# Tuning a minibinder against a bacterial nucleotidyltransferase

The starting design is a helical minibinder of 90 residues that lays its first and third helices against a nucleotidyltransferase family protein from Paenibacillus alginolyticus. All structures and outcomes here are computed predictions, plausible but untested by experiment.

Target sequence: MIMPKLIEAKSVKCSTIRSLNQSEISAIHDLYPLIVREFGPIEIILFGSKARGDHTEYSDVDLLIFTSAKDNWTNLSKLSSITFDVNIKYGTGLSCKIANVSQWEDPDYFTLPFPKNVREAAINIVL

Starting binder: DKEIEEYMRYMVKKIEKALKKVKKLKNVDPKFLEKLEKTLKKAKKIYKKFKKYQDFLDEDGKFDFLQRFNRKIRKFLKIYRKVMKEQKKQ

Modelled complex:
């Protein structure tokens, strides 16, 4: 899966991201293959406070899952179920959103506040 | 429609299982237990309402129920994280 050109995110190895603790790193490593099994190839983008560096101790780990899968309630439900299991296992607060690649390539969409805010501080997590 | 109902049922079961595990832990703050139980009760109420009224909902209504339900799931997890973090200090 190739991330849209309009999202220029620095690629960083997951274990080296300073805003993530060991439980969160382990949770992301377990999350990845489960999501790939469900949705096929993905890229995981860290955004929000942990990407910006202004997080608190109880901040969620905001993750954007770039995929060809549609951002619909069926797929959100599957993602939520997988994410819940990982969060319970590691005691973490992973918060995952689907980013449909075609939607994020749409000029009418990527200029909206949310995609703009993601682009300003996004980190492409490499495992 | 059946997929959303089954998702909610499945998640309620996961929360119930997680709450049972919390109840077996030593020295859990009773306020956190109360909040977890209250949040489970609210999630179950949303699930039961969806189950009862889903045939009368359009897609926007179904989405609204799912969002409200997922907010309770996220609240449960937030409290659960605090409990587990305090347990690591023991």
């Amino acid at each position: 899966m190739i991330m849209p050109k309009l999202i220029e995110a620095k690629s960083v190895k997951c274990s080296t991201i300073r805003s993530l603790n060991q439980s969160e790193i382990s949770a992301i490593h377990d999350l990845y293959p489960l999501i790939v099994r469900e949705f096929g190839p993905i890229e995981i983008i860290l955004f929000g406070s942990k990407a910006r560096g202004d997080h608190t101790e109880y901040s969620d780990v905001d993750l954007l899952i770039f995929t060809s899968a549609k951002d619909n309630w069926t797929n959100l439900s599957k993602l939520s179920s997988i994410t819940f299991d990982v969060n319970i296992k590691y005691g973490t607060g992973l918060s995952c959103k689907i980013a449909n690649v075609s939607q994020w390539e749409d000029p009418d969409y990527f200029t909206l506040p949310f995609p703009k805010n993601v682009r300003e501080a996004a980190i492409n997590i490499v495992l | 429609d059946k997929e959303i109902e089954e998702y909610m049922r499945y998640m309620v079961k996961k929360i119930e299982k997680a709450l049972k595990k919390v109840k077996k832990l030593k020295n859990v703050d009773p306020k956190f237990l109360e909040k977890l139980e209250k949040t489970l009760k609210k999630a179950k109420k949303i699930y039961k309402k969806f189950k009862k009224y889903q045939d009368f909902l359009d897609e926007d209504g179904k989405f609204d129920f799912l969002q409200r339900f997922n907010r309770k799931i996220r609240k449960f997890l937030k409290i659960y994280r605090k409990v587990m973090k305090e347990q690591k200090k023991q």

On the binder's helix 1, M11, K14 and I15 gather around target F84, while Y7 lies against target S77 and S80. Helix 3 brings I73 and L77 to the same phenylalanine and sets Y80 against target I88. Farther along, binder R81, K82 and K85 meet a target loop that includes E57, Y58 and D60.

## 1. Y10->M

Q: Binder Y10, on helix 1, only grazes target S81. What is the net effect of Y10->M on binding?

A: A predicted net gain. M10 settles against S81, perhaps because a flexible side chain fits there more easily than a rigid ring. Elsewhere, binder K88 gains a hydrogen bond to target S23. This becomes the best design so far.

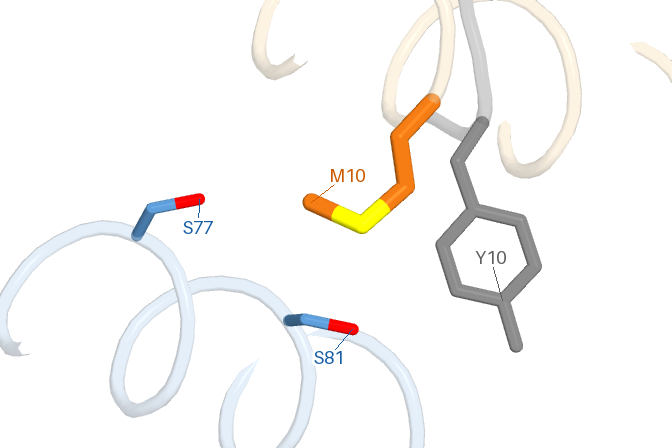
Y10->M near target S77 and S81, with the old side chain in gray, the new one in orange and target residues in blue. Throughout, dashed lines are the polar contacts of just the one model drawn; some don't hold up in repeat predictions, and the text doesn't count them.

## 2. L77->K

Q: Binder L77, on helix 3, rests against target N87. Is binding up, down or flat after L77->K?

A: Down, in the model, so leucine stays. K77 keeps the N87 contact, reaches target G93 and forms a salt bridge with target D60. The new pairing probably does not repay the cost of putting a charge beside a hydrophobic patch.

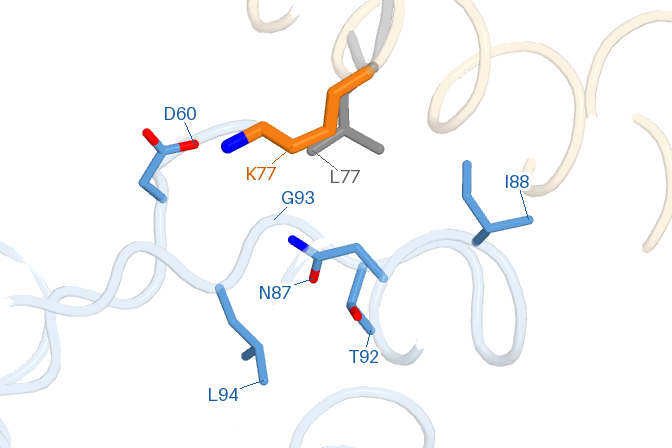
L77->K among target D60, N87, I88 and G93.

## 3. K21->V

Q: Binder K21, on helix 1, just brushes target I88. Should we expect K21->V to improve the binder?

A: No, expect no meaningful change. Valine makes no lasting contact with the target, and the lysine apparently offers little to lose. The substitution is not kept.

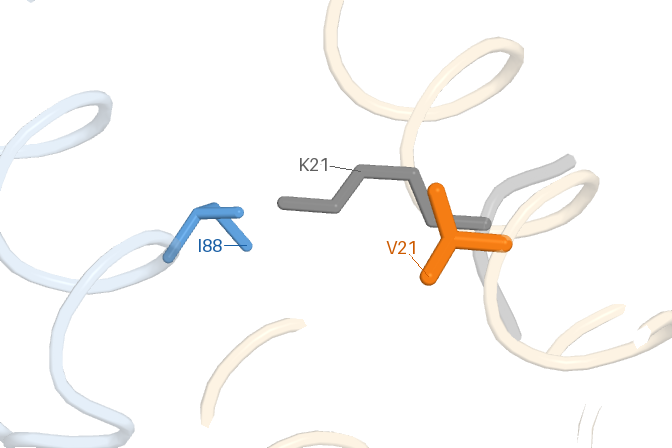
K21->V near target I88.

## 4. K82->E/K85->E

Q: On helix 3, binder K82 and K85 both lean on target Y58, and K85 forms a salt bridge with target E57. What does K82->E/K85->E do to the interaction?

A: Nothing notable; it is predicted to hold. Neither glutamate keeps a steady contact, which suggests that these lysine contacts contribute little. The best design so far is unchanged.

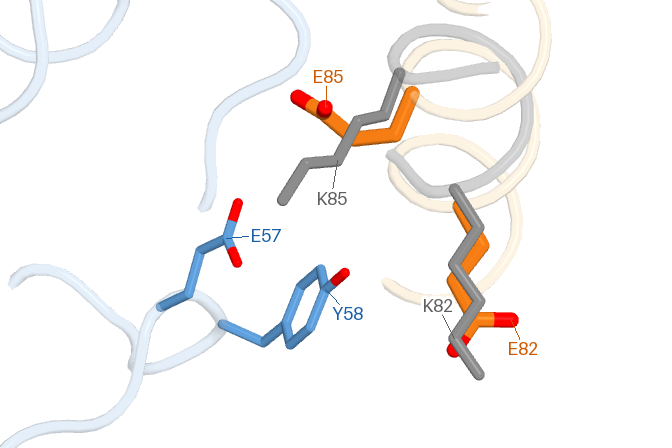
K82->E/K85->E beside target E57 and Y58.

## 5. K88->D

Q: Near the end of helix 3, binder K88 donates a hydrogen bond to target S23. What is the net effect of K88->D?

A: No net effect is predicted, and K88 stays. Aspartate loses touch with the target, but a hydrogen bond at the rim competes with water and is probably worth little.

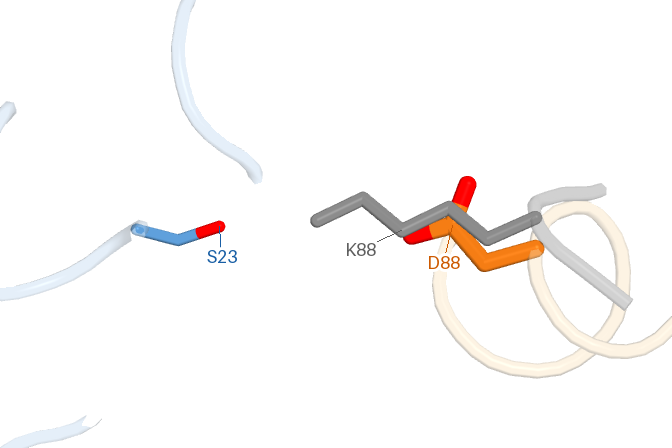
K88->D near target S23.

## 6. R81->W

Q: Binder R81, on helix 3, forms a salt bridge with target D60, hydrogen-bonds to the backbone of target Y58 and lies against target T92 and G93. Up, down or flat: binding after R81->W?

A: Predicted binding goes down, so the substitution is dropped. W81 spreads across target Y58, S59, G91, T92 and G93, and hydrogen-bonds to the G91 backbone. Binder K78 takes over the D60 salt bridge, binder Y7 gains a hydrogen bond to target S80, and binder M11 replaces M10 against target S81. These contacts do not explain the decline, though the bulky, rigid ring may sit awkwardly between the loops.

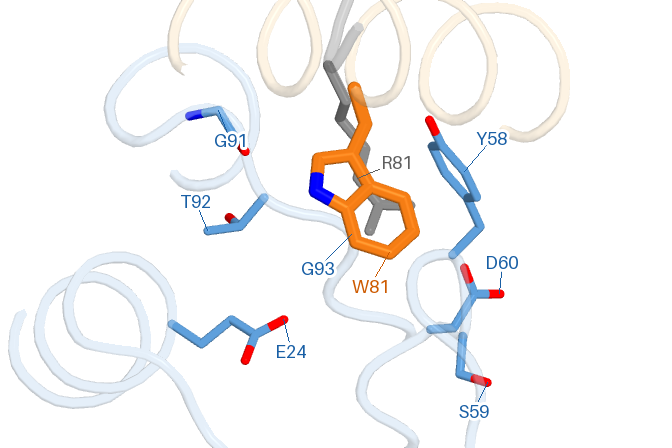
R81->W among target Y58, S59, D60, G91, T92 and G93.

## 7. K82->Y

Q: Binder K82 lies along the ring of target Y58. If we introduce K82->Y, should the binder improve?

A: No, the prediction hardly moves. Y82 also rests on Y58, while binder K85 loses its salt bridge with target E57. An aromatic partner seems to offer Y58 no advantage over lysine's long carbon chain, and K82 remains.

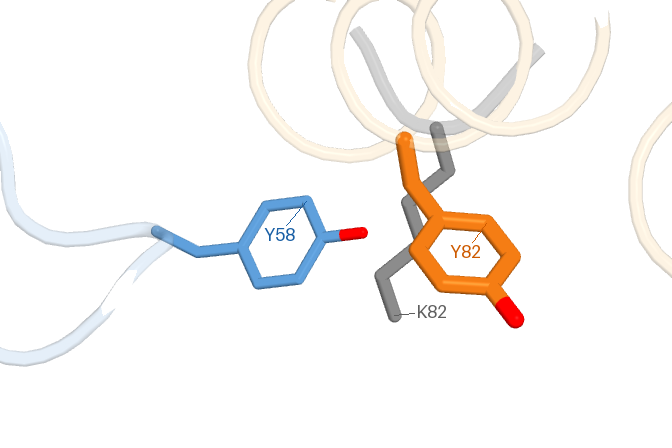
K82->Y beside target Y58.

## 8. I4->L/Y80->H

Q: In the best design so far, I4 on helix 1 has no stable target contact, while Y80 on helix 3 sits against target I88 and hydrogen-bonds to its backbone. What does I4->L/Y80->H do to the interaction?

A: It tightens the modelled interaction, and both substitutions are carried forward. L4 likewise makes no steady contact, and H80 stays against I88 without the hydrogen bond. The smaller ring may fit more comfortably, but the contacts show no clear cause, and neither substitution can take the credit alone.

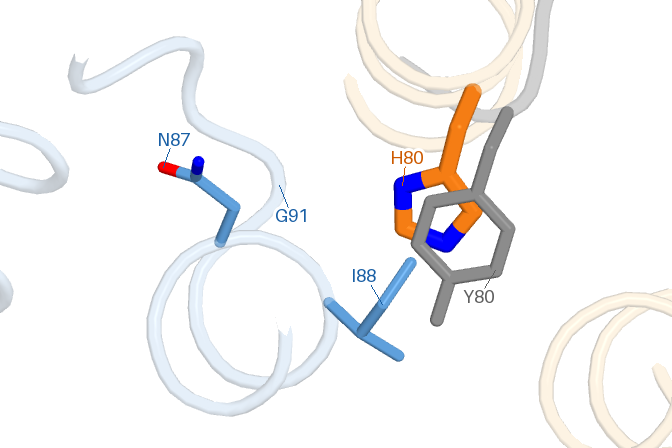
Y80->H near target N87, I88 and G91.

## 9. R81->M

Q: Binder R81 still pairs with target D60, bonds to the target's Y58 backbone and touches its T92 and G93. What is the net effect of R81->M?

A: A net gain in predicted binding, making this the best design so far. M81 nestles against target Y58, G91 and T92, giving up arginine's polar bonds. A flexible, uncharged side chain may fill this space without the cost of stripping water from a charge.

Shifts elsewhere could also help. Binder Y7 gains a hydrogen bond to target S80, binder F63 meets target W73, and binder M11 takes over from M10 and K14 at target S81.

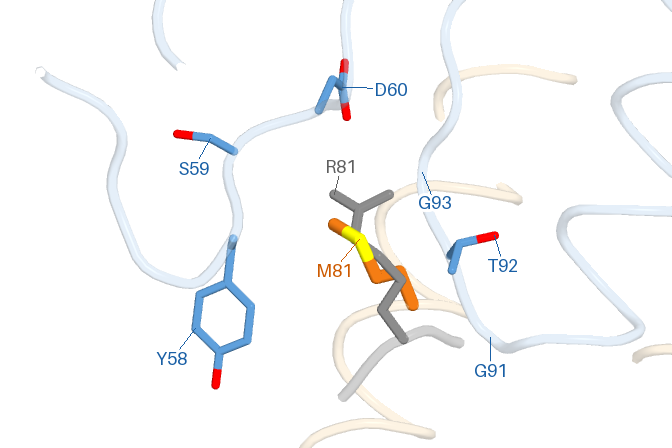
R81->M among target Y58, D60, G91 and T92.

## 10. E59->F/L66->H

Q: On helix 3, binder E59 hydrogen-bonds to target W73, and binder L66 rests against it. Does E59->F/L66->H send binding up, down or neither?

A: Neither; computed binding is flat. F59 lies against W73, and H66 hydrogen-bonds to target S77. The polar and nonpolar trades may cancel, or both may be minor. The pair is not kept.

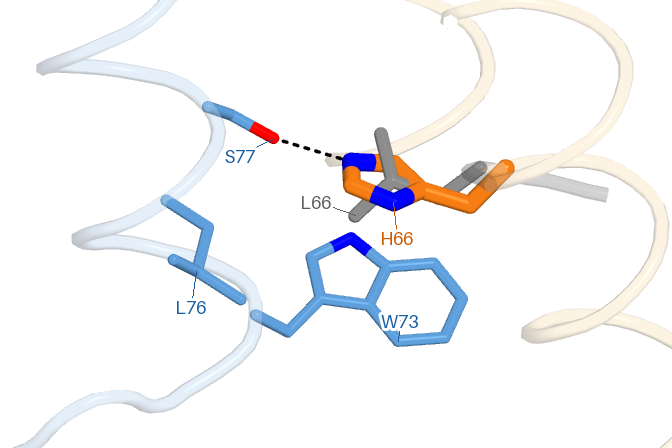
L66->H near target W73, L76 and S77.

## 11. R74->E

Q: Binder R74 sits on helix 3 without any lasting hold on the target. Should we expect an improvement from R74->E?

A: No, expect much the same binding. E74 does not engage the target either, which is probably why reversing the charge matters so little. R74 stays.

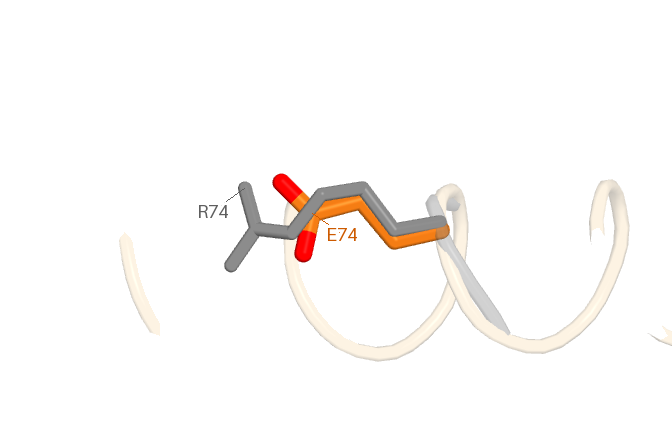
R74->E, with no target residue close enough to draw.

## 12. F63->L

Q: Binder F63, on helix 3, touches target W73 and L76. What does F63->L do to the interaction?

A: The interaction holds in the model. The smaller leucine only skims W73, suggesting that close packing by this residue is dispensable. The design retains F63.

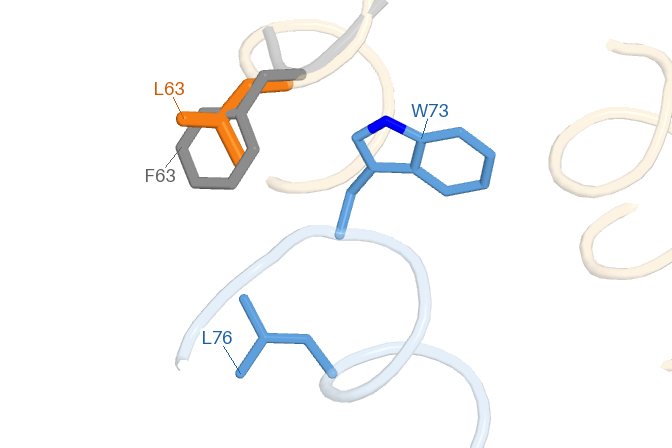
F63->L beside target W73 and L76.

## 13. Y7->F/K89->R

Q: Binder Y7, on helix 1, covers target S77 and S80 and hydrogen-bonds to the latter. Binder K89, on helix 3, forms a salt bridge with target E57. What is the net effect of Y7->F/K89->R?

A: No net effect on computed binding. F7 covers the same serines without the hydrogen bond, and R89 keeps the salt bridge. Preserving the ring and the charge seems to be enough. Neither substitution is adopted.

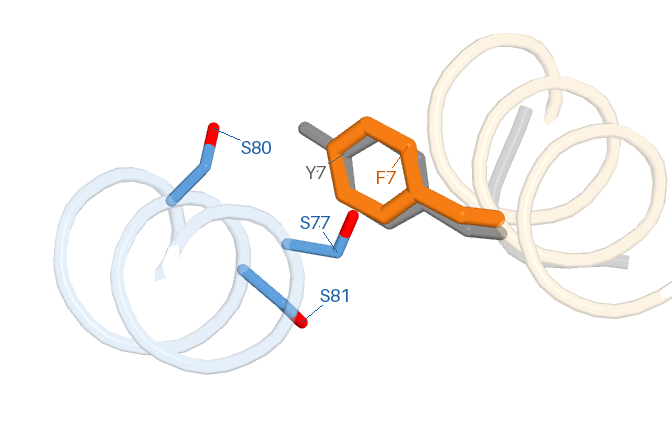
Y7->F near target S77, S80 and S81.

## 14. K17->N

Q: Binder K17, on helix 1, makes no persistent target contact. Is binding up, down or flat after K17->N?

A: Flat, by prediction. Asparagine also stays clear of the target, so the position likely lies outside the working interface. K17 remains.

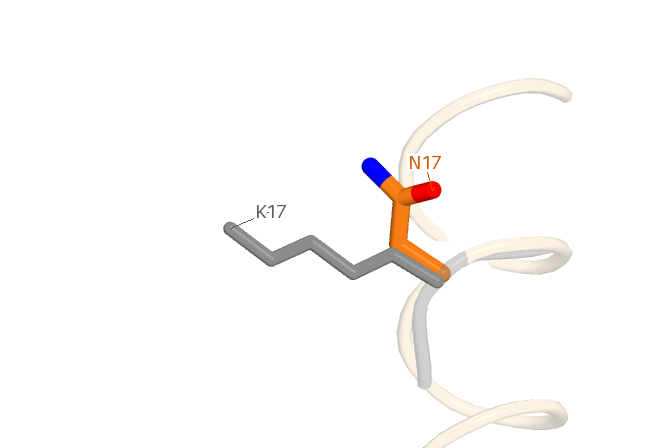
K17->N, with no target residue near enough to show.

## 15. K85->L

Q: Binder K85 now hydrogen-bonds to the backbone of target E57 and leans on target Y58. Should K85->L improve the binder?

A: No, no meaningful change is expected. Leucine keeps the Y58 contact and loses the hydrogen bond. As in trial 4, the position appears tolerant, and the substitution is set aside.

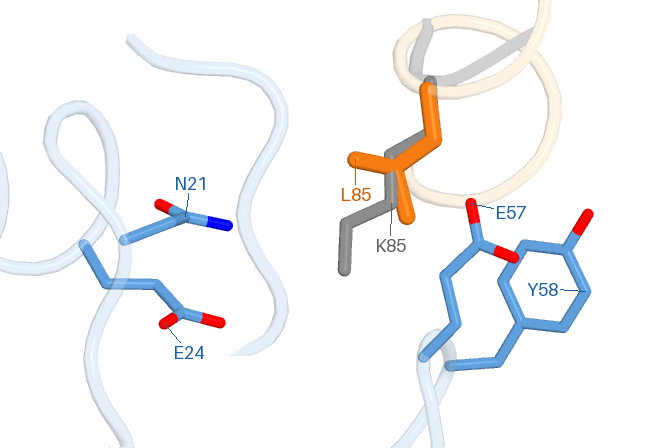
K85->L near target N21, E24, E57 and Y58.

## 16. H80->Y/K82->L

Q: Binder H80 sits against target I88, and binder K82 against target Y58. What does H80->Y/K82->L do to the interaction?

A: It loosens the predicted interaction, so the pair is dropped. Both new residues keep those partners, but binder Y7 loses its hydrogen bond to target S80, and binder A18 and F76 part from target I88 and F84, respectively. Since position 82 tolerates other changes, the larger ring at 80 may be nudging the helices off this patch, although the trial does not isolate it.

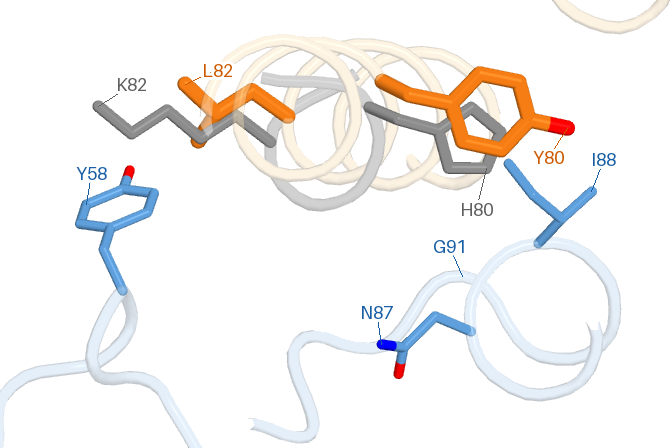
H80->Y/K82->L with target Y58, N87, I88 and G91.

## 17. M81->N

Q: Binder M81 is tucked against target Y58, G91 and T92. What is the net effect of M81->N?

A: A net loss in modelled binding, so methionine stays. N81 touches G91 and hydrogen-bonds to the G91 and T92 backbone, but no longer reaches Y58. It is probably too short and polar to fill this space.

Elsewhere, binder Y7, A18 and F76 lose the same contacts as in trial 16. Binder Y7, L66 and N70 find new ones with target S81, L76 and S80, respectively, apparently without making up the difference.

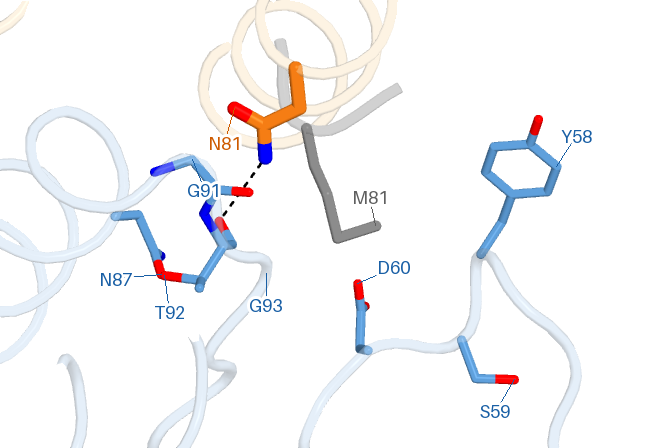
M81->N among target Y58, G91, T92 and G93.

## 18. L4->E

Q: In the best design so far, L4 on helix 1 rests against target W73. Up, down or flat: binding after L4->E?

A: Flat, in the model. Glutamate only grazes W73, and binder L77 loses its contact with target N87. A hydrophobic side chain seems optional at position 4, which hints that H80 matters more in the trial 8 pair. L4 is retained.

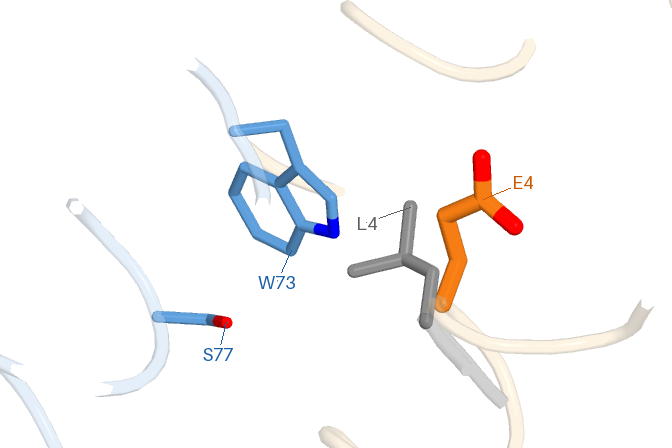
L4->E near target W73 and S77.

## The final design

The best design overall comes from trial 9 and carries I4->L/Y10->M/Y80->H/R81->M. It is predicted to bind far better than the starting design, and its interface is modelled with confidence.

Final binder: DKELEEYMRMMVKKIEKALKKVKKLKNVDPKFLEKLEKTLKKAKKIYKKFKKYQDFLDEDGKFDFLQRFNRKIRKFLKIHMKVMKEQKKQ

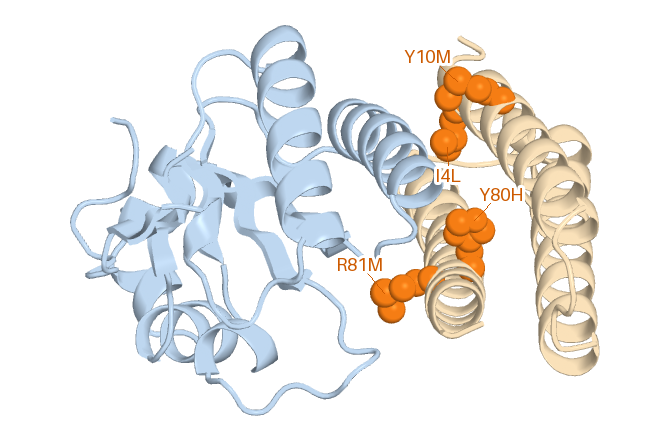
The whole final complex, with the target in pale blue, the binder in pale orange and the side chains that differ from the start as orange spheres.

## What this target wants from a binder

The predictions favor a largely hydrophobic cover over target F84 and I88, supplied by binder M11, I15, A18, I73, F76 and L77. Of these, only L77 is varied here, and a lysine there lowers predicted binding despite adding a salt bridge.

The clearest preference is at binder position 81, between target Y58 and the G91 to G93 loop. Flexible, nonpolar methionine fares better than arginine, while bulky tryptophan and short, polar asparagine each set the design back. Methionine is also favored over tyrosine at binder position 10, although its contact with target S81 does not survive into the final design. Histidine seems preferable to tyrosine at binder position 80, on the evidence of paired substitutions only.

The edges are more forgiving: most changes facing target W73, E57 or S23 leave predicted binding about the same. The predictions therefore favor keeping the central patch nonpolar, avoiding lysine at binder position 77 and bulky or short polar side chains at 81, and valuing a comfortable fit above an extra hydrogen bond or salt bridge.